Scientist: What is the starting design, and how does it sit?

Colleague: It is an antibody Fv against an anti-sigma factor antagonist from Alphaproteobacteria.

Scientist: So the target reads: MGIQAVQHAVSERQGVTIVALQGDIDLECSIEARRLLLGAVEGSDRIVVDLSGVTLLDSSGVASLLEAFQAARRDGKPFVLAAVGDQAYRVLRLARLDSVFDMAGTVEAGIRQARQA

And the starting Fv is: VH: QVQLQQSGAELVRAGSSVKMSCKASGYDYDFPIFNWVKQRPGQGLEWIGYIILESDLVSYNEKFKGKTTLTVDRSSSTAYMQLRSLTSEDAAVYFCARLAREERDGEDLYTVSWGQGTTLTVSS VL: DIQMTQTTSSLSASLGDRVTISCRASQDIRNRLNWYQQKPDGTVKLLIYYASKLQSGVPSRFSGSGSGTDYSLTISNLEHEDIATYFCQQTLFKRRTFGGGTKLEIK

Co-folded model of the target and the binder:
Amino acid sequence: MGIQAVQHAVSERQGVTIVALQGDIDLECSIEARRLLLGAVEGSDRIVVDLSGVTLLDSSGVASLLEAFQAARRDGKPFVLAAVGDQAYRVLRLARLDSVFDMAGTVEAGIRQARQA
Amino acid sequence: QVQLQQSGAELVRAGSSVKMSCKASGYDYDFPIFNWVKQRPGQGLEWIGYIILESDLVSYNEKFKGKTTLTVDRSSSTAYMQLRSLTSEDAAVYFCARLAREERDGEDLYTVSWGQGTTLTVSS
Amino acid sequence: DIQMTQTTSSLSASLGDRVTISCRASQDIRNRLNWYQQKPDGTVKLLIYYASKLQSGVPSRFSGSGSGTDYSLTISNLEHEDIATYFCQQTLFKRRTFGGGTKLEIK
Repeated sequence: MGIQAVQHAVSERQGVTIVALQGDIDLECSIEARRLLLGAVEGSDRIVVDLSGVTLLDSSGVASLLEAFQAARRDGKPFVLAAVGDQAYRVLRLARLDSVFDMAGTVEAGIRQARQA
Repeated sequence: QVQLQQSGAELVRAGSSVKMSCKASGYDYDFPIFNWVKQRPGQGLEWIGYIILESDLVSYNEKFKGKTTLTVDRSSSTAYMQLRSLTSEDAAVYFCARLAREERDGEDLYTVSWGQGTTLTVSS
Repeated sequence: DIQMTQTTSSLSASLGDRVTISCRASQDIRNRLNWYQQKPDGTVKLLIYYASKLQSGVPSRFSGSGSGTDYSLTISNLEHEDIATYFCQQTLFKRRTFGGGTKLEIK
């Protein structure tokens, strides 16, 4: 049995919404992850996605992030991936998305970047 | 198609609180957002705030921050709005409206479904 | 907050007419604009989203246009059922705002 809710926390700091994801972001939780990310983009002026707790990011997780990024970009909203771990970075790089996403090494840097955009 | 059923009319004494509900039924959509809107007699629509079902992220119109509390119950797809310290200025019809987005046949569908409204009367 | 202005508060027209209702935003809202119809009995429904996209089930005589700060709702071939108040709403910024409404009457 593998019904997986995405582990997450949502907070706001300095006018930036922070969506922290944890664990595996894969096909089993991708529907919930997509809903969470798109809802955050709709409901926020500036978004940081904290990936520090993500242990696995597969193609479905990448698709969720990309769709949320595209929604944010359409509205002119900053969307920054923060604290991307080695596995997730390799997946993004192989998909040639490492130059598409705005990235920051830490959540704090991501917040500064989202505020300056 | 999502249908919204709001709780019935309320008559409440000034100074007290009221909690009204908005229950959604029908098929699920992506990121459902429950908006609340106030309309005083003969007046236009005034946005109170919203709450996002998936994340409990809340946004308030500054005018309503100390007046209202928005919550959701995911298990029943029901949004709640509590109004406190009621005065005659709070007498109005209160609408909920659910925003949903769904991709269907390669096309993004954006919908806003409105509830029938809940009339609040405040007695002195 | 973003101010949404509908300068015409009421409008009188004849059956079969074509009318245009204007809505102005205090800053660019990137076509994130909805039009709502409120019937005299108080019921509200979405007509147009993203400035120009027609909601399913809404008659094609309704259309939306505009960009940036200036938007319009056009109703062609007016019918009795179009007696209503029409509101615009910006949905770009977190803090949503409505226009003041335009009441349409049939003379």

Colleague: Yes, with each chain numbered sequentially. All structures and effects here come from computed predictions, not measurements. VH F31 lies against L38, G39 and E42 of a target helix, while VH D30 pairs with target R34 and R35. VL R32 and R96 form salt bridges to target E42, with R32 also reaching target D75, and VL K94 pairs with target E12.

Scientist: Does VH Y50F, in CDR-H2, compromise predicted binding?

Colleague: No, it's an improvement, and it becomes the current lead. Phenylalanine still rests against target G43 but gives up the hydrogen bond to its backbone. Meanwhile VH D108 pairs with target R74, and VL R96 bonds to the target E42 backbone. The hydroxyl seems dispensable, and removing it may let the neighbours settle.

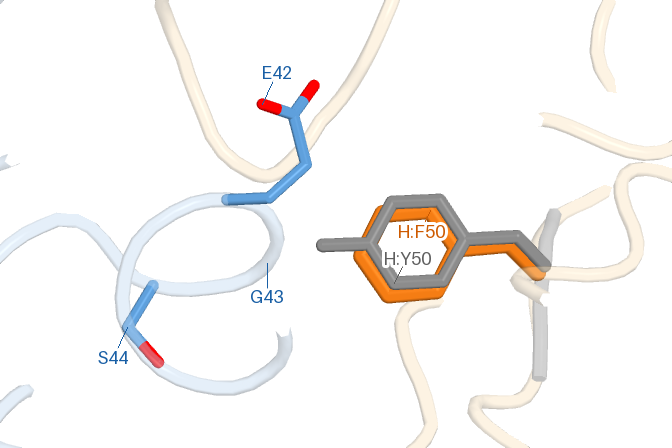
VH Y50F beside target E42, G43 and S44, with the old side chain gray, the new one orange and target residues blue. These views use one predicted model apiece and draw its polar contacts as dashes; the description keeps to bonds found in a majority of the models.

Scientist: Is binding lost with VH E103Y, in CDR-H3?

Colleague: No, it's predicted to be preserved, and the lead stays. The glutamate sits near a like charge, target E67, whereas tyrosine leans on target L38. That sounds favourable, but makes no clear difference.

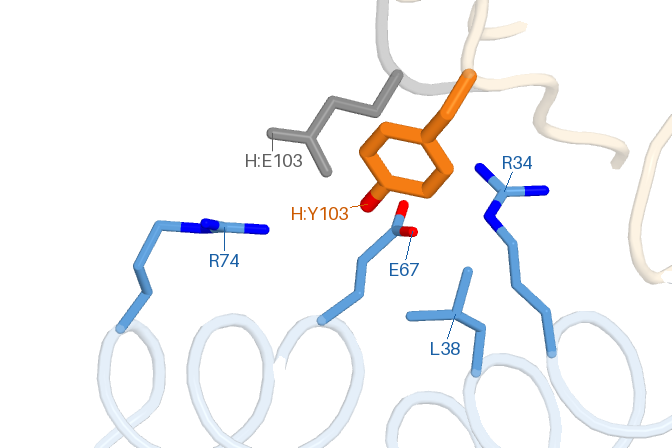
VH E103Y with target R34, L38, E67 and R74.

Scientist: Is VH E103R likely to strengthen binding?

Colleague: No, probably neutral, so it isn't kept. Arginine turns the repulsion with target E67 into a salt bridge, and VL L92 adds a backbone hydrogen bond to target K77. Perhaps water screens this charge pair too well for it to matter.

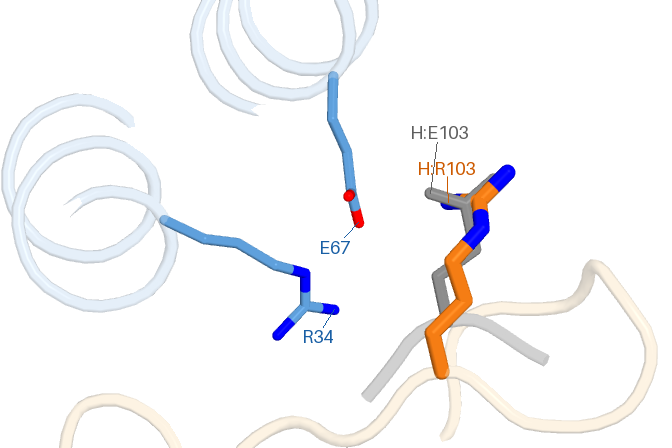
VH E103R with target R34 and E67.

Scientist: Any binding benefit from VH S55Y, in CDR-H2?

Colleague: None. It's a predicted liability, and serine stays. Serine touches target V10, while tyrosine also reaches target L36 and A40 and hydrogen-bonds to their backbones. However, VH E54 stops nestling against target R35, so the bulky ring may gain its contacts by displacing the loop.

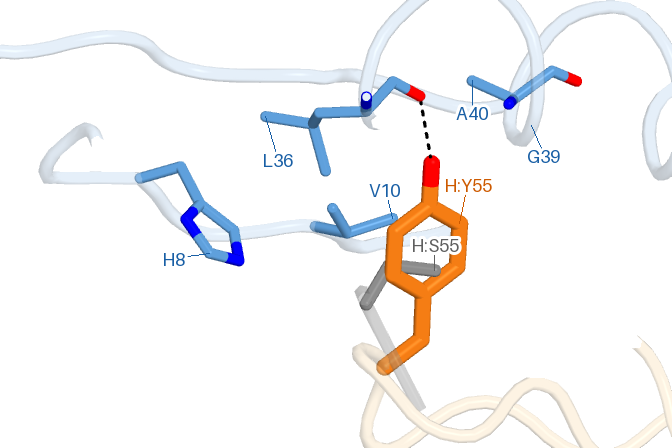
VH S55Y with target H8, V10, L36, G39 and A40.

Scientist: Do VH I33L and F50Y together compromise binding relative to the current lead?

Colleague: Yes, they're predicted to, and both are dropped. In CDR-H1, leucine only grazes target E42, where isoleucine sits snugly. Tyrosine restores the bond to target G43, but VL K94 loses contact with that glycine, as does VH E54 with target R35. Tyrosine already trails in the first round, so leucine's share is unclear.

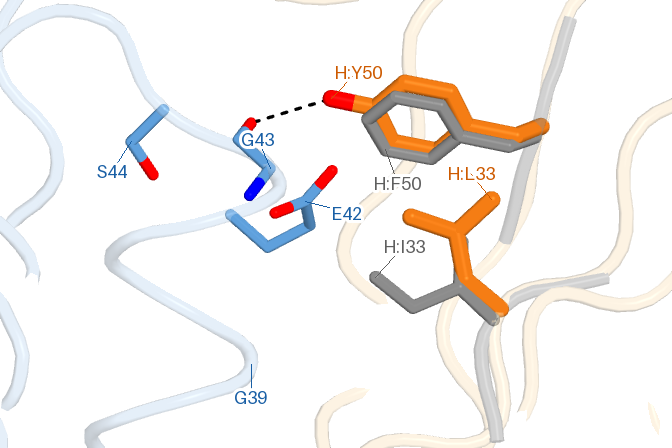
VH F50Y and I33L with target G39, E42, G43 and S44.

Scientist: Is binding lost with VH F50Y plus R104G?

Colleague: Yes, predicted binding declines sharply, so the lead stands. Tyrosine again bonds to target G43, and VL K94 again leaves it. Position 104 makes no lasting target contact with either residue, but VH R101 and E103 move away from target R74 and E67. Glycine may loosen CDR-H3, though it isn't tried alone.

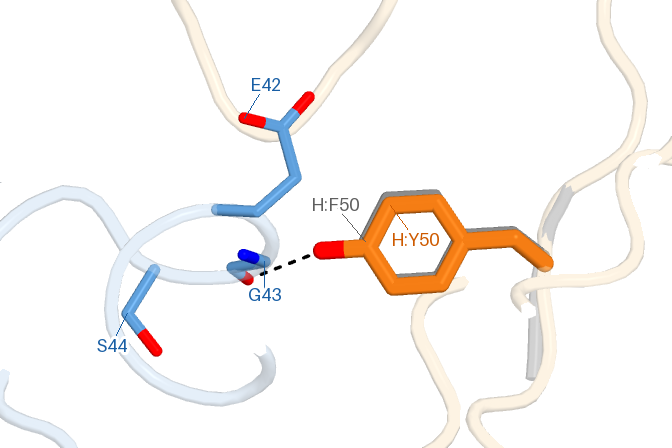
VH F50Y with target E42, G43 and S44.

Scientist: Is VH E103K likely to strengthen binding?

Colleague: No, probably neutral, and glutamate remains. Lysine removes the like-charge pairing but only brushes target R34 and E67, while VL K94 shifts from target G43 to D45. Charge at VH 103 appears to matter little.

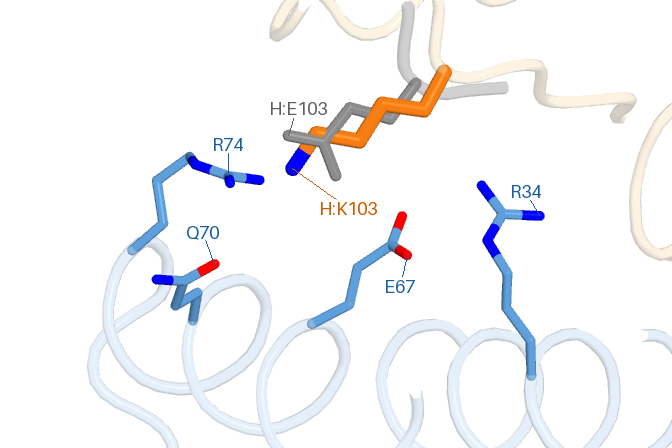
VH E103K with target R34, E67, Q70 and R74.

Scientist: Any binding benefit from VH P32V, in CDR-H1?

Colleague: Yes, a predicted benefit, making this the current lead. Neither residue holds a contact with the target, and some contacts disappear, including those of VH E54 with target R35 and VL K94 with target G43. The contacts don't explain the gain. Removing proline's backbone constraint might help neighbouring VH F31 and I33 sit better.

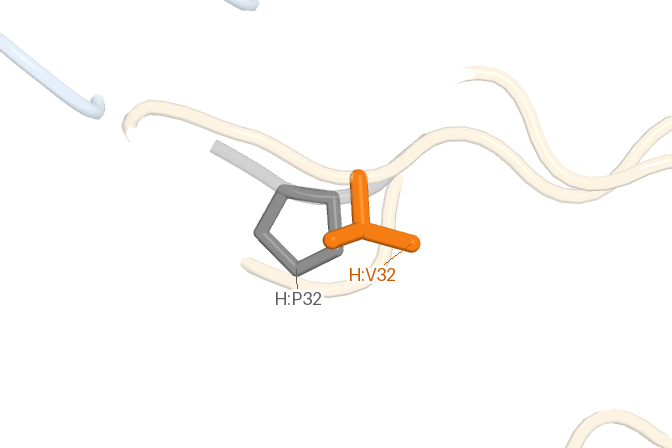
VH P32V, with no target residue near enough to be drawn.

Scientist: Do VH F31H and E54H together compromise binding?

Colleague: Yes, predicted binding suffers, and neither is kept. Histidine 31 retains target E42 but loses L38 and G39. Position 54 goes from skimming target H8 to no stable contact. VH I52 gains target G39, but VH S55 leaves target V10 and VH R101 loses its salt bridge to target E67. I suspect the more polar ring at 31, though this pair can't establish that.

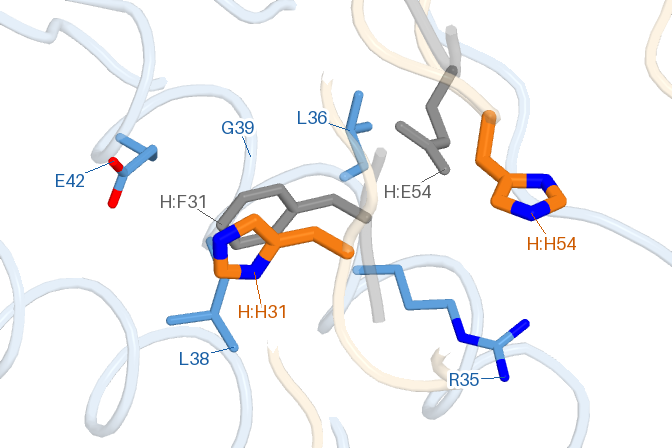
VH F31H and E54H with target R35, L36, L38, G39 and E42.

Scientist: Is binding lost with VH F50G plus D108E?

Colleague: No, it's preserved in the prediction, and the lead is unchanged. Glycine gives up target G43. In CDR-H3, the longer glutamate forms a salt bridge to target R74, which aspartate no longer holds in the current lead. The two changes may offset each other, or both may matter little.

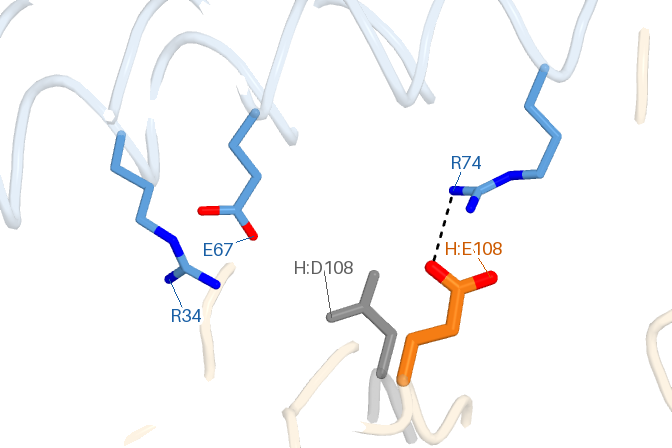
VH D108E with target R34, E67 and R74.

Scientist: Are VH L53R and E103Y together likely to strengthen binding?

Colleague: Yes, likely, and both enter the current lead. Position 53, in CDR-H2, stays clear of the target. At 103, glutamate's salt bridge to target R34 and repulsion with E67 give way to a backbone hydrogen bond to R34 and contacts with target L38 and A71. VH D28 now pairs with target R35, and VH R101 switches from target E67 to E42. E103Y alone is neutral on the earlier lead, so neither replacement can take sole credit.

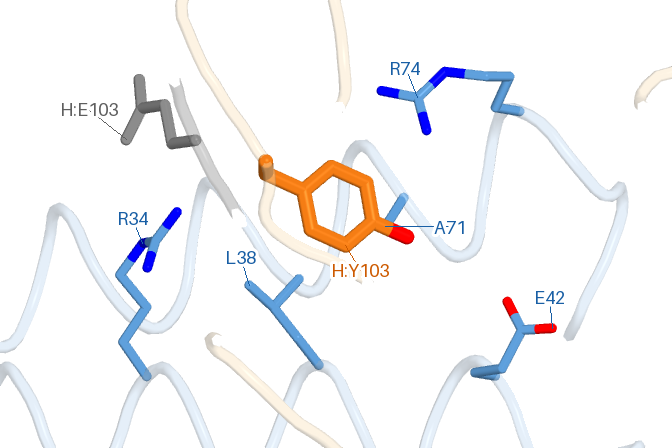
VH E103Y with target R34, L38, E42, A71 and R74.

Scientist: Any binding benefit from VH Y103T?

Colleague: No benefit and no harm are predicted, so tyrosine stays. Threonine loses target L38 and A71 and only just reaches R34, and VH R101 drops its salt bridge to target E42. The ring's contacts apparently aren't essential.

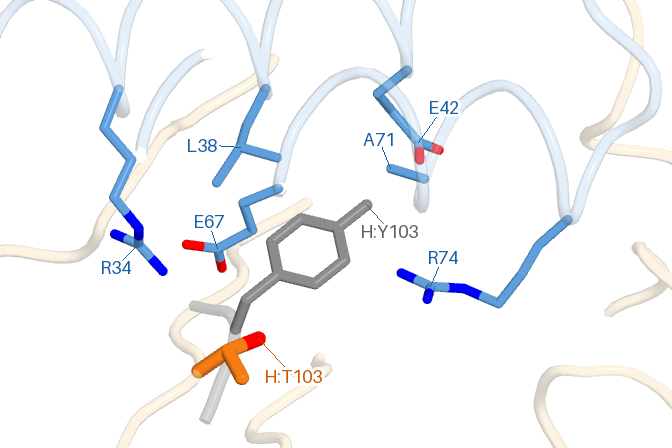
VH Y103T with target R34, L38, E42, E67, A71 and R74.

Scientist: Does VH F31S compromise binding relative to the current lead?

Colleague: Yes, severely, according to the prediction, and it is set aside. Phenylalanine covers target L38, G39 and E42, while serine merely brushes the first two. Glycine leaves a shallow hollow on a helix, which a broad ring can plausibly fill and a small polar side chain cannot.

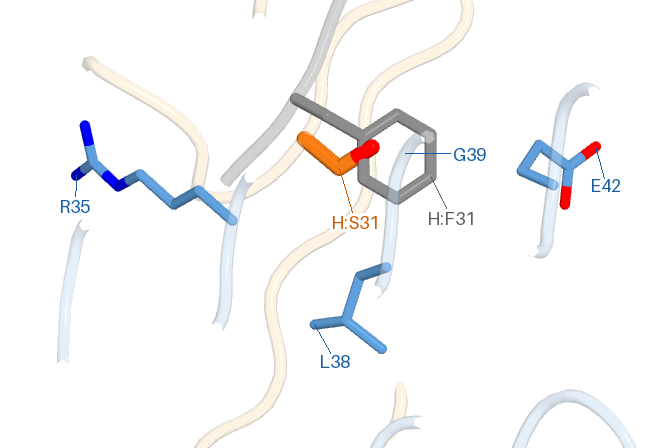
VH F31S with target R35, L38, G39 and E42.

Scientist: Is binding lost with VL R96Y, in CDR-L3?

Colleague: No, it's expected to hold, and the lead keeps arginine. Tyrosine gives up the salt bridge to target E42 but retains the hydrogen bond to its backbone. Bonds from VH Y103 to target R34 and VL R30 to target R74 also go. Other arginines nearby may make this charge redundant.

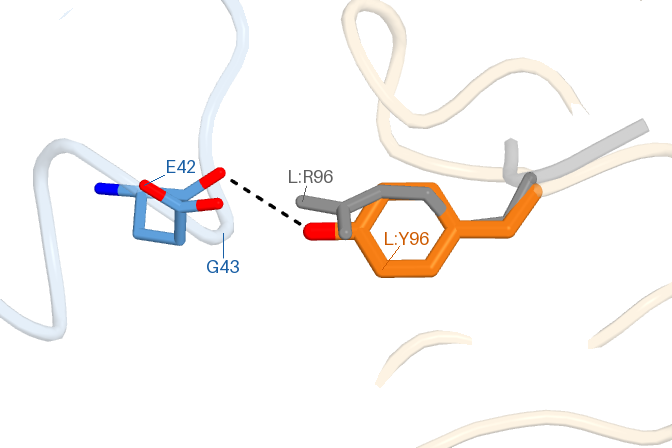
VL R96Y with target E42 and G43.

Scientist: Is VH F31L likely to strengthen binding?

Colleague: No, it probably weakens it, so phenylalanine stays. Leucine keeps target E42 but loses L38 and G39. VH E54, L57 and Y103 also lose their contacts with target L36, V10 and A71, respectively. Hydrophobicity alone seems insufficient without the ring's breadth.

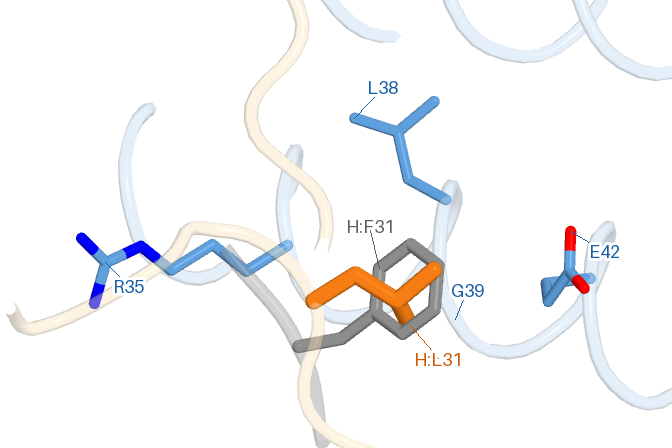
VH F31L with target R35, L38, G39 and E42.

Scientist: Which design comes out best overall?

Colleague: The one with VH P32V, Y50F, L53R and E103Y, predicted to bind far better than the start, with a confidently modelled interface. Its sequence is: VH: QVQLQQSGAELVRAGSSVKMSCKASGYDYDFVIFNWVKQRPGQGLEWIGFIIRESDLVSYNEKFKGKTTLTVDRSSSTAYMQLRSLTSEDAAVYFCARLAREYRDGEDLYTVSWGQGTTLTVSS VL: DIQMTQTTSSLSASLGDRVTISCRASQDIRNRLNWYQQKPDGTVKLLIYYASKLQSGVPSRFSGSGSGTDYSLTISNLEHEDIATYFCQQTLFKRRTFGGGTKLEIK

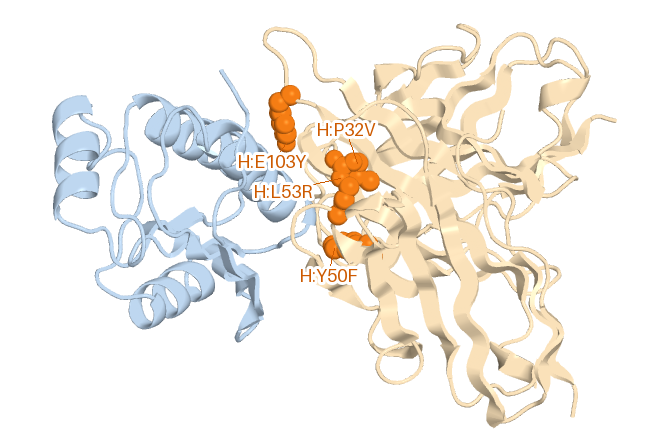
The final complex, with the target pale blue, the binder pale orange and side chains that differ from the start as orange spheres.

Scientist: So what does this target want from a binder?

Colleague: Above all, the predictions favour a broad, nonpolar ring at VH 31, covering target L38, G39 and E42. They prefer phenylalanine to tyrosine at VH 50, valine to proline at VH 32, and serine to tyrosine at VH 55. VH R53 and Y103 help as a pair, although 103 tolerates varied side chains.

Around that centre, the modelled interface matches charges: VH D28 and D30 meet the target's R34–R35 patch, while VH R101 and VL R32, K94 and R96 meet target E12, E42 and D75. Of these, only R96 is probed, and tyrosine serves about as well.

The predictions argue against smaller or more polar residues at VH 31 and, less certainly, against glycine at VH 104. They also caution against adding contacts for their own sake, since an extra salt bridge or hydrogen bond here doesn't reliably improve predicted binding.